Mutating a minibinder against a Novosphingobium thioredoxin

The target, a thiol-disulfide isomerase/thioredoxin from Novosphingobium, has this sequence: MRALSIALCGAFLATSPLHAQLPTGGGQVILLGARWCAPCMAEWRDLAALAAAAKPDQVVLAWVDRPIPPPPALAGQVAVMPADQARELALRLGGEGFGLPMATYAPAGRRACAPWRSPLRPKDLEPLRQLCGQ

The starting binder, 85 residues long, has this one: NLDEEFKKEFDKLKELAKKYGVEADKDEAALFNILELSKNPEKRIEFTKELIEKIKKIKPKNKKEMKEILQEAEDEFIKWINENE

A model of the two together, with the target as the first chain:
Amino acid sequence: MRALSIALCGAFLATSPLHAQLPTGGGQVILLGARWCAPCMAEWRDLAALAAAAKPDQVVLAWVDRPIPPPPALAGQVAVMPADQARELALRLGGEGFGLPMATYAPAGRRACAPWRSPLRPKDLEPLRQLCGQ
Amino acid sequence: NLDEEFKKEFDKLKELAKKYGVEADKDEAALFNILELSKNPEKRIEFTKELIEKIKKIKPKNKKEMKEILQEAEDEFIKWINENE
Repeated sequence: MRALSIALCGAFLATSPLHAQLPTGGGQVILLGARWCAPCMAEWRDLAALAAAAKPDQVVLAWVDRPIPPPPALAGQVAVMPADQARELALRLGGEGFGLPMATYAPAGRRACAPWRSPLRPKDLEPLRQLCGQ
Repeated sequence: NLDEEFKKEFDKLKELAKKYGVEADKDEAALFNILELSKNPEKRIEFTKELIEKIKKIKPKNKKEMKEILQEAEDEFIKWINENE
């Protein structure tokens, strides 16, 4: 059934593997971090490059200790998750001993996929999205 | 030089926080990470010096009051970074 959603294009006679159909655009690139996490704060400092590369996906700052605002120039492109919601997501993805930084991709209308367990750079966006096909 | 001056004031602030049981390298005091992020060497020195003097005037009574002062400063400096860097 899920592979049959691709058949809406009409050009595909064979079912493609699900990971080959990973959604691009309209999803969320979620950065899990904390203000006390130095590599997380480095990601925050470099946010403009990541947000530009992620388009049309939205970047979401999910700080587990206290929400962190993006630079004002990015406010329309970057959302901020409440800290309690960010912590719940981090626990779900990494367990009680979750490490930071983490990242995850949530395709449009779907739950966040398997976690990326390293700092996220613009070049990591496609590998991050591909975790949704696992 | 400005990096040495920052380190001097930064270490003073760390020692002051430590007297109240607040450790710079723990999840209790993110301000220290945030000060190190700044690309403006004069501003981070100035801010740190002013915060040290503010703490000396307030004379916080316990760890909780110290953490509140440090968290307020944290928010102020993040706002400054976002507005100026």

The site on the target combines the loop residues Arg35, Trp36 and Cys37, a helical stretch bearing Ala38, Met41, Trp44 and Arg45, and a segment with Arg66, Ile68 and a run of prolines from Pro69 to Pro72. The binder meets it mainly with helices 2 and 4. All structures and binding effects here are computed, and none is measured. Each design is compared with the reference, the best binder so far, which at first is the starting one.

Is it true that p.Glu85Gln makes the binder hold the target more poorly than the reference does? Yes, binding is predicted to be weaker. Glu85, at the binder's C-terminus, forms a salt bridge with the target's Arg45, whereas neutral Gln85 only grazes Trp44, Arg45 and Pro71. The lost charge pairing probably outweighs the packing gained along helix 2.

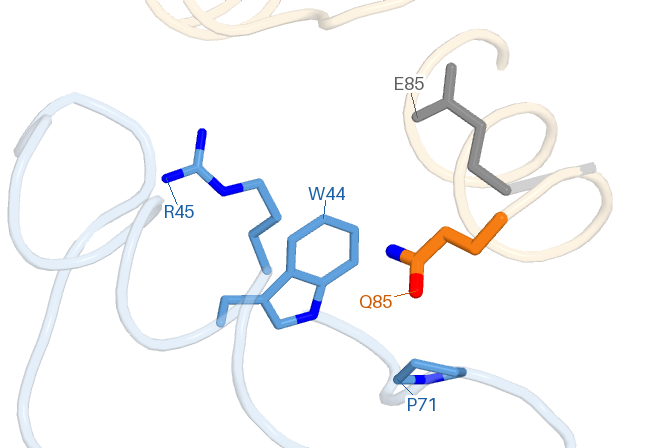
The p.Glu85Gln mutation beside Trp44, Arg45 and Pro71, with the old side chain gray, the new one orange and target residues blue. Only one of the repeated predictions is pictured each time, with dashes for its possible hydrogen bonds; the text follows the consensus of the predictions, so the two can differ.

Is p.Lys64Glu worth pursuing? Not for binding, which is predicted to stay about the same. Neither lysine nor glutamate at this helix 4 position keeps any steady contact with the target, so the charge reversal presumably happens too far away to matter.

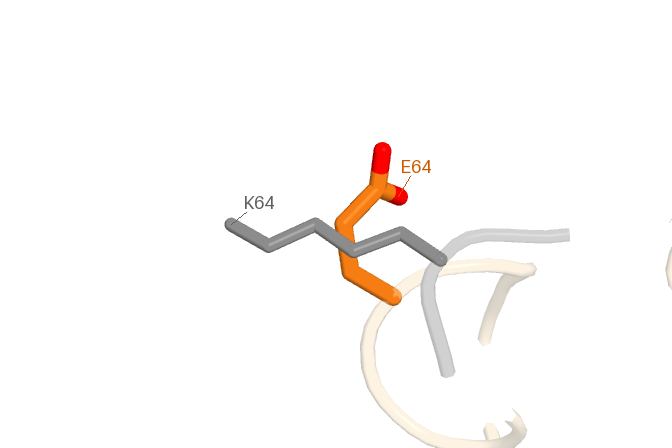
The p.Lys64Glu mutation, with no target residue near enough to be drawn.

If we swap in p.Glu74Arg, does the binder hold on any differently? Yes, it is predicted to hold far more weakly. Glu74, on helix 4, forms salt bridges with the target's Arg35 and Arg66. With arginine there, no reliable bound arrangement emerges, probably because a positive side chain now faces a positive patch.

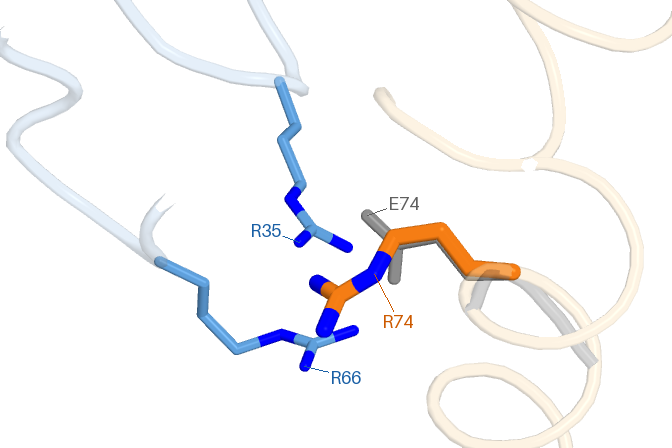
The p.Glu74Arg variant laid onto the reference pose, beside the target's Arg35 and Arg66.

Does p.Asn82Lys impair binding? Yes, severely, according to the prediction. Asn82, near the end of helix 4, rests against the target's Trp44, Pro71 and Pro72 and hydrogen bonds to the backbone of Pro69 and Pro70. Lys82 still touches prolines but loses those bonds and Trp44, while the binder's Ile78 comes away from Ile68 and Pro69. A positive charge may sit badly on this largely nonpolar surface.

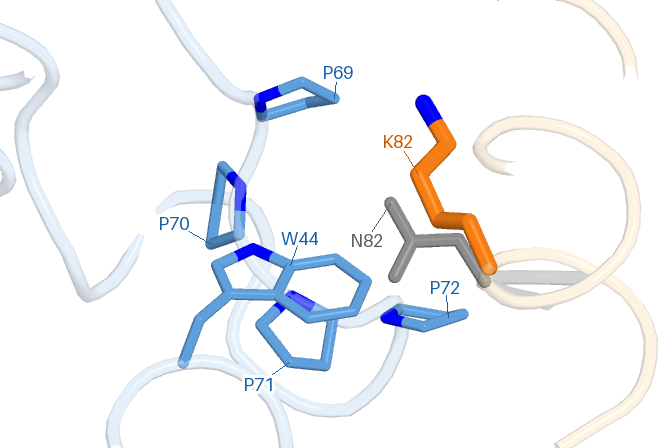
The p.Asn82Lys mutation with the target's Trp44 and Pro69 to Pro72.

What impact does p.Leu37Trp have on binding strength? The computed strength decreases. Leu37, on helix 2, lies against the target's Met41 and Arg45, while Trp37 meets Ala38 instead. The binder's Asn82 also loses touch with Pro71. The broad, rigid indole seems unable to settle where leucine does.

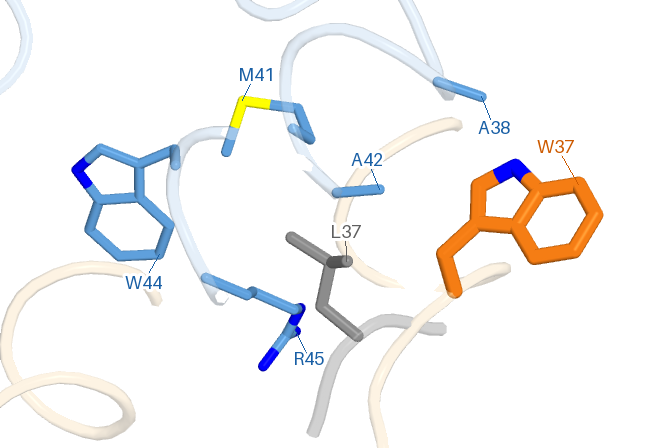
The p.Leu37Trp mutation among the target's Ala38, Met41, Ala42, Trp44 and Arg45.

A colleague thinks the p.Asn33Met variant binds more poorly than the reference; is that so? No, predicted binding is comparable. Asn33, on helix 2, hydrogen bonds to the backbone of the target's Arg35 and touches Ala38. Met33 gives up the bond but spreads over Trp36, Ala38 and Met41, apparently an even trade of polar for nonpolar contact. The reference stays as it is.

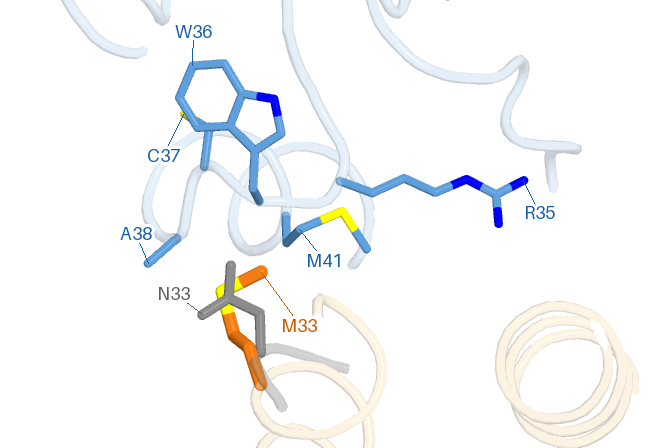
The p.Asn33Met mutation with the target's Arg35, Trp36, Cys37, Ala38 and Met41.

Is the p.Ile81Val variant worth pursuing for binding? Yes, it is predicted to bind better. Ile81, on helix 4, leans on the target's Trp44, and the shorter Val81 has no lasting target contact. Elsewhere, the binder's Lys26 replaces Asp27 against Trp36, Ile34 replaces Ile78 against Arg35, and Lys39 leaves Arg45. Trimming a methyl group may let the helices seat differently, though the contacts do not clearly explain the gain. This design becomes the reference.

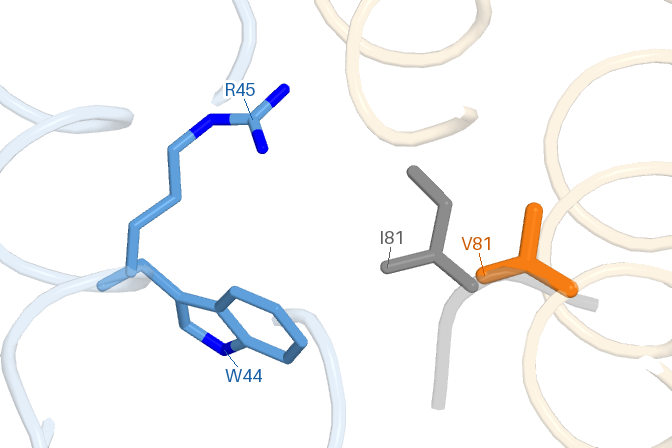
The p.Ile81Val mutation near the target's Trp44 and Arg45.

Does swapping in p.Glu36Val change the binder's grip? Yes, the modelled grip weakens. Glu36, on helix 2, only brushes the target's Arg45, and Val36 makes no steady contact. Despite some new packing elsewhere, the binder's Lys26 and Ala30 lose Trp36, and Ile34 loses Arg35. Glutamate may offer a loose attraction to Arg45, and beta-branched valine is also less suited to a helix.

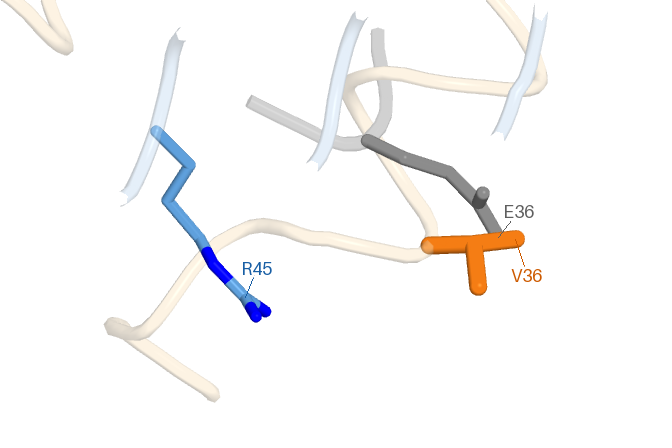
The p.Glu36Val mutation near the target's Arg45.

Does p.Leu37Trp impair binding now that the reference carries Val81? Yes, binding is predicted to suffer. Here Leu37 contacts the target's Met41, Trp44 and Arg45, and Trp37 keeps only Met41 and Arg45. Helix 2 picks up other contacts, but its Lys26 and Ala30 leave Trp36, and Asn33 loses its hydrogen bond to the Arg35 backbone. The large ring appears to nudge the helix out of its seat.

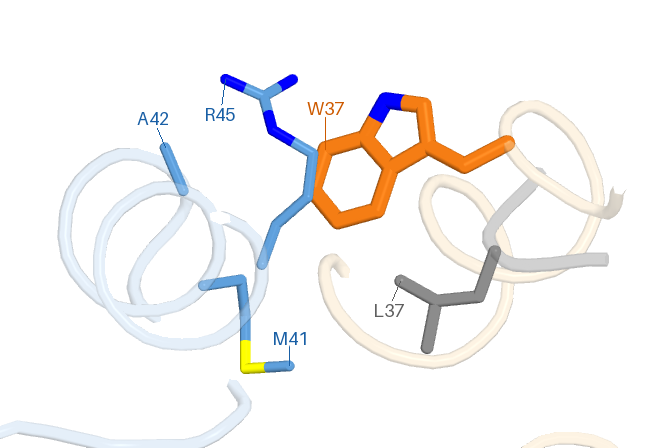
The p.Leu37Trp mutation, with the reference binder laid onto the new pose, beside the target's Met41, Ala42 and Arg45.

How does p.Glu74Arg affect binding strength in the Val81 background? Predicted strength falls sharply. The binder's Glu74 still pairs with the target's Arg35 and Arg66 in this reference, and Arg74 again leaves no trustworthy model of the complex. Seeing this in both backgrounds supports the idea of repulsion between like charges.

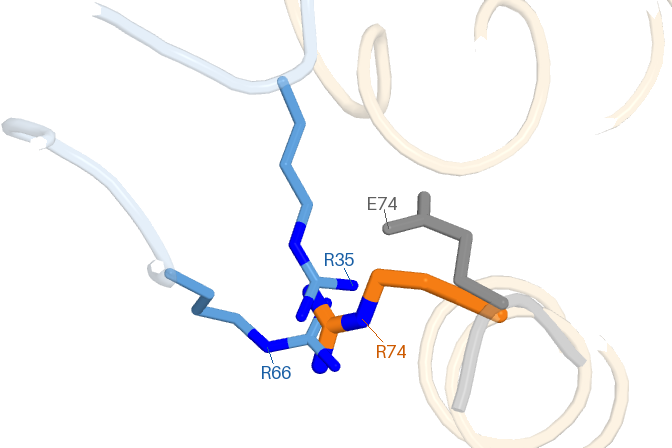
The p.Glu74Arg variant superimposed on the Val81 reference pose, with the target's Arg35 and Arg66.

Would a colleague be right to expect poorer binding from p.Leu37Phe? Yes, the prediction agrees. Phe37 retains the target's Met41 and Arg45, adds Ala42 and a backbone hydrogen bond to Arg45, but gives up leucine's contact with Trp44. The added contacts bring no net benefit. Together with the tryptophan designs, this suggests that leucine's compact, branched shape fits here better than an aromatic ring.

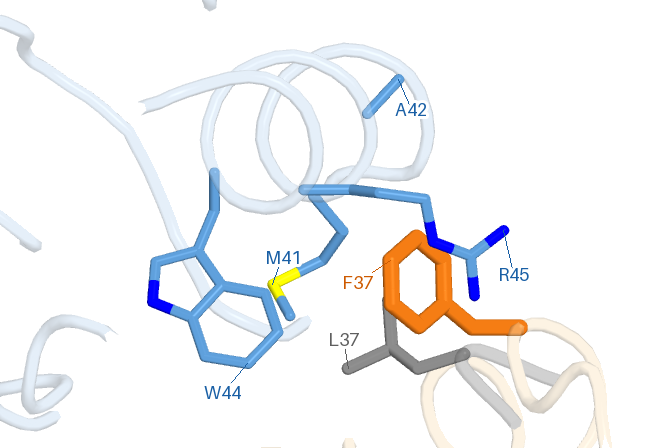
The p.Leu37Phe mutation, with the reference binder laid onto the new pose, among the target's Met41, Ala42, Trp44 and Arg45.

Is there anything to gain from p.Ile78Leu? Yes, the computed binding improves. In the reference, Ile78 on helix 4 touches only the target's Ile68, while Leu78 reaches Trp44, Ile68 and Pro69. Leucine has the same size but branches farther from the backbone, which likely helps it fill this hydrophobic patch, even as the binder's Ile34 lets go of Arg35. This design, carrying Leu78 and Val81, becomes the reference.

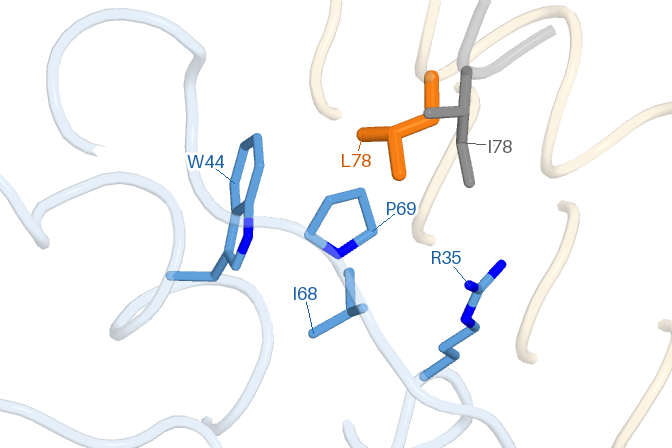
The p.Ile78Leu mutation with the target's Arg35, Trp44, Ile68 and Pro69.

With p.Asn82Leu swapped in, does the binder hold the target any differently? Not really; the predicted hold is much as before. In this reference Asn82 touches just the target's Pro72. Leu82 adds Trp44 and Pro69, but the binder's Leu78 loses Trp44, so the leucines may simply be competing for one surface.

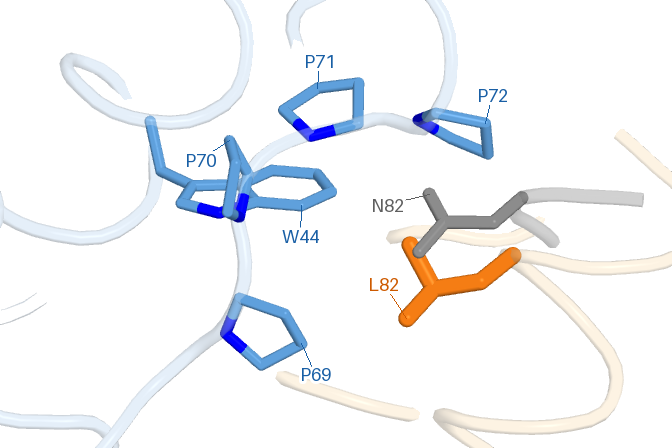
The p.Asn82Leu mutation beside the target's Trp44 and Pro69 to Pro72.

Does p.Glu74Gln impair binding? No, predicted binding is left essentially intact. The binder's Gln74 replaces the salt bridges to the target's Arg35 and Arg66 with hydrogen bonds to the same residues. A neutral acceptor of glutamate's shape seems sufficient, perhaps because the neighboring Asp75 still supplies a negative charge. The reference keeps Glu74.

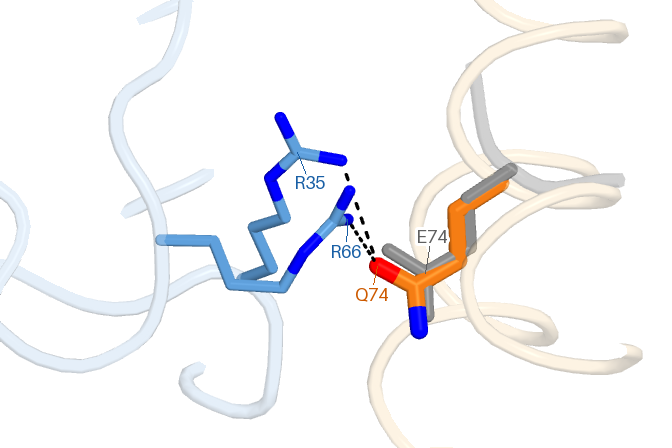
The p.Glu74Gln mutation facing the target's Arg35 and Arg66.

What does p.Glu74Tyr do to binding strength? It lowers the predicted strength greatly. The binder's Tyr74 lies against the target's Arg35 but replaces neither the salt bridge there nor the one to Arg66, and the binder shifts on the target. The ring is probably too bulky to present its hydroxyl where glutamate or glutamine places an oxygen.

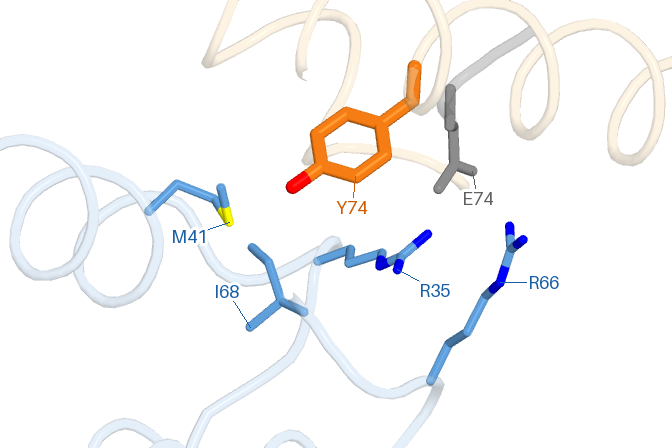
The p.Glu74Tyr mutation with the target's Arg35, Met41, Arg66 and Ile68.

Is it true that the p.Glu74Leu variant binds more poorly than the reference? Yes, its modelled binding is weaker. The binder's Leu74 cannot accept hydrogen bonds from the arginines and hardly reaches the target's Arg35. Nearby, the binder's Gln71 gains a hydrogen bond to Arg66 and Ile34 regains Arg35. That partial compensation, along with leucine's modest size and lack of charge, may explain why the loss is smaller than with tyrosine or arginine.

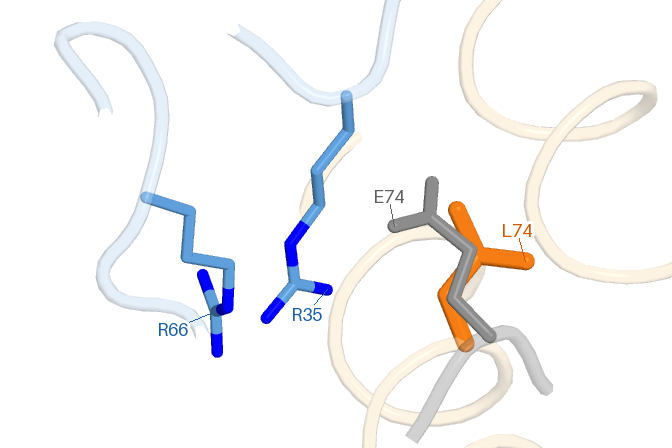
The p.Glu74Leu mutation opposite the target's Arg35 and Arg66.

Does p.Lys39Ile merit pursuing for binding? No, it is predicted to bind far worse. Lys39, in the loop after helix 2, has no persistent target contact in the reference, yet with Ile39 no dependable docked arrangement is found. The contacts do not account for this; an effect on the binder's own loop is one possibility.

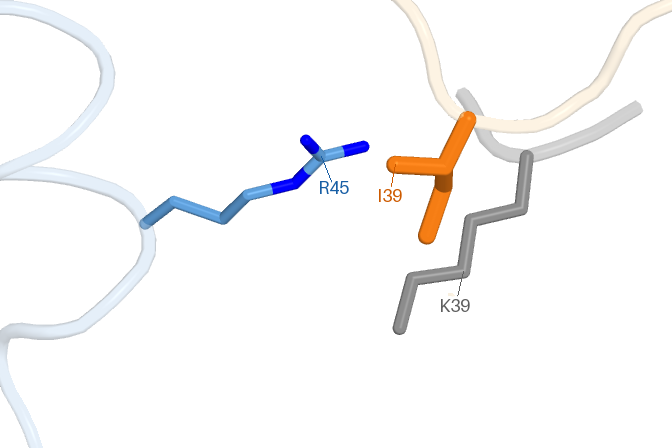
The p.Lys39Ile variant laid onto the reference pose, near the target's Arg45.

If we introduce p.Ala30Gly, does the hold on the target change? Yes, the computed hold is much weaker. Ala30, on helix 2, nestles against the target's Arg35 and Trp36. Gly30 scarcely touches either, and the binder's Lys26 loses Trp36 too. Removing the methyl group probably leaves a gap at a close-fitting spot, and glycine may also loosen the helix.

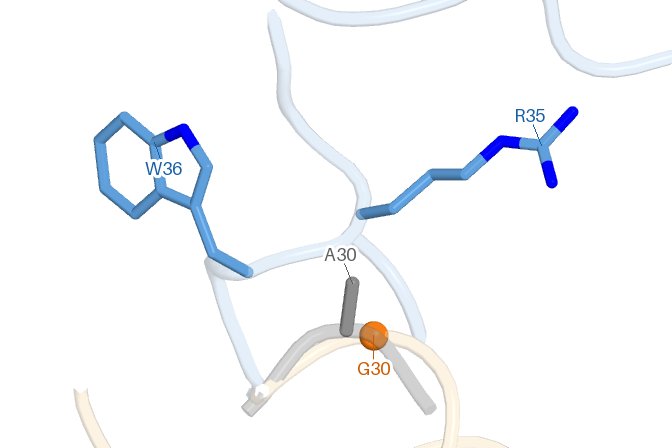
The p.Ala30Gly mutation against the target's Arg35 and Trp36.

Is binding impaired by p.Asn82Tyr? No, it is predicted to remain about level. Where Asn82 touches only the target's Pro72, Tyr82 lies along Pro69 to Pro72 and hydrogen bonds to the Pro69 backbone. Aromatic rings pack well on prolines, but the binder's Leu78 loses Trp44 and Ile68, which may cancel the benefit. The reference is unchanged.

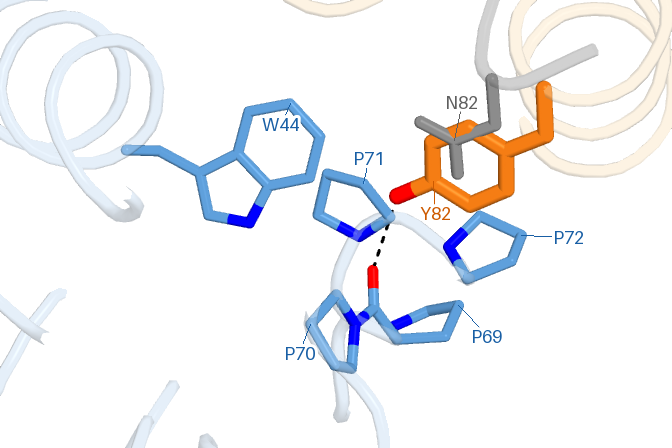
The p.Asn82Tyr mutation beside the target's Trp44 and Pro69 to Pro72.

The best design overall carries p.Ile78Leu and p.Ile81Val. It is predicted to bind far better than the starting binder, and its interface is modelled with confidence. Its sequence is: NLDEEFKKEFDKLKELAKKYGVEADKDEAALFNILELSKNPEKRIEFTKELIEKIKKIKPKNKKEMKEILQEAEDEFLKWVNENE

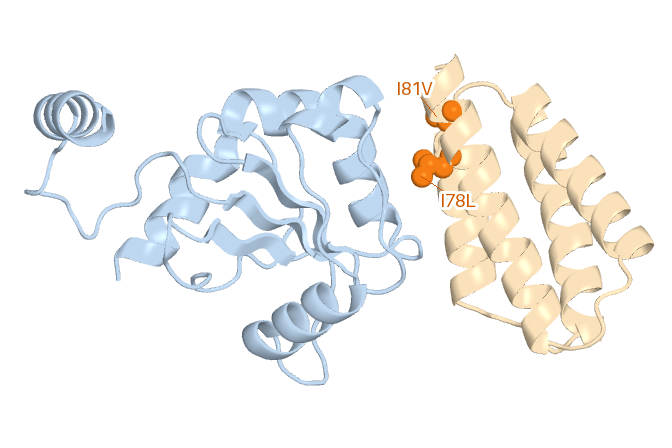
The final complex, with the target pale blue, the binder pale orange and the side chains that differ from the start shown as orange spheres.

What, then, does this target want from a binder? On helix 4, the predictions favor acidic or hydrogen-bond-accepting groups facing the target's Arg35 and Arg66. Glu74 and Asp75 provide them, with Gln71 alongside, and glutamine can stand in at 74. They favor leucine at 78 against the target's Trp44, Ile68 and Pro69, and the smaller valine over isoleucine at 81. Position 82 accepts asparagine, leucine or tyrosine, though extra contact there comes at the expense of Leu78. At 85, glutamate is preferred to glutamine.

On helix 2, the predictions favor alanine at 30 against the target's Arg35 and Trp36, with the binder's Lys26 and Ala29 also covering Trp36, and leucine at 37 against Met41 and Trp44. Position 33 can offer either asparagine's hydrogen bonding to the target backbone or methionine's packing.

They argue against arginine, tyrosine or leucine at binder position 74, lysine at 82, aromatic rings at 37 and glycine at 30. They also disfavor valine for Glu36 and isoleucine for Lys39, so a residue with little direct contact is not necessarily free to change.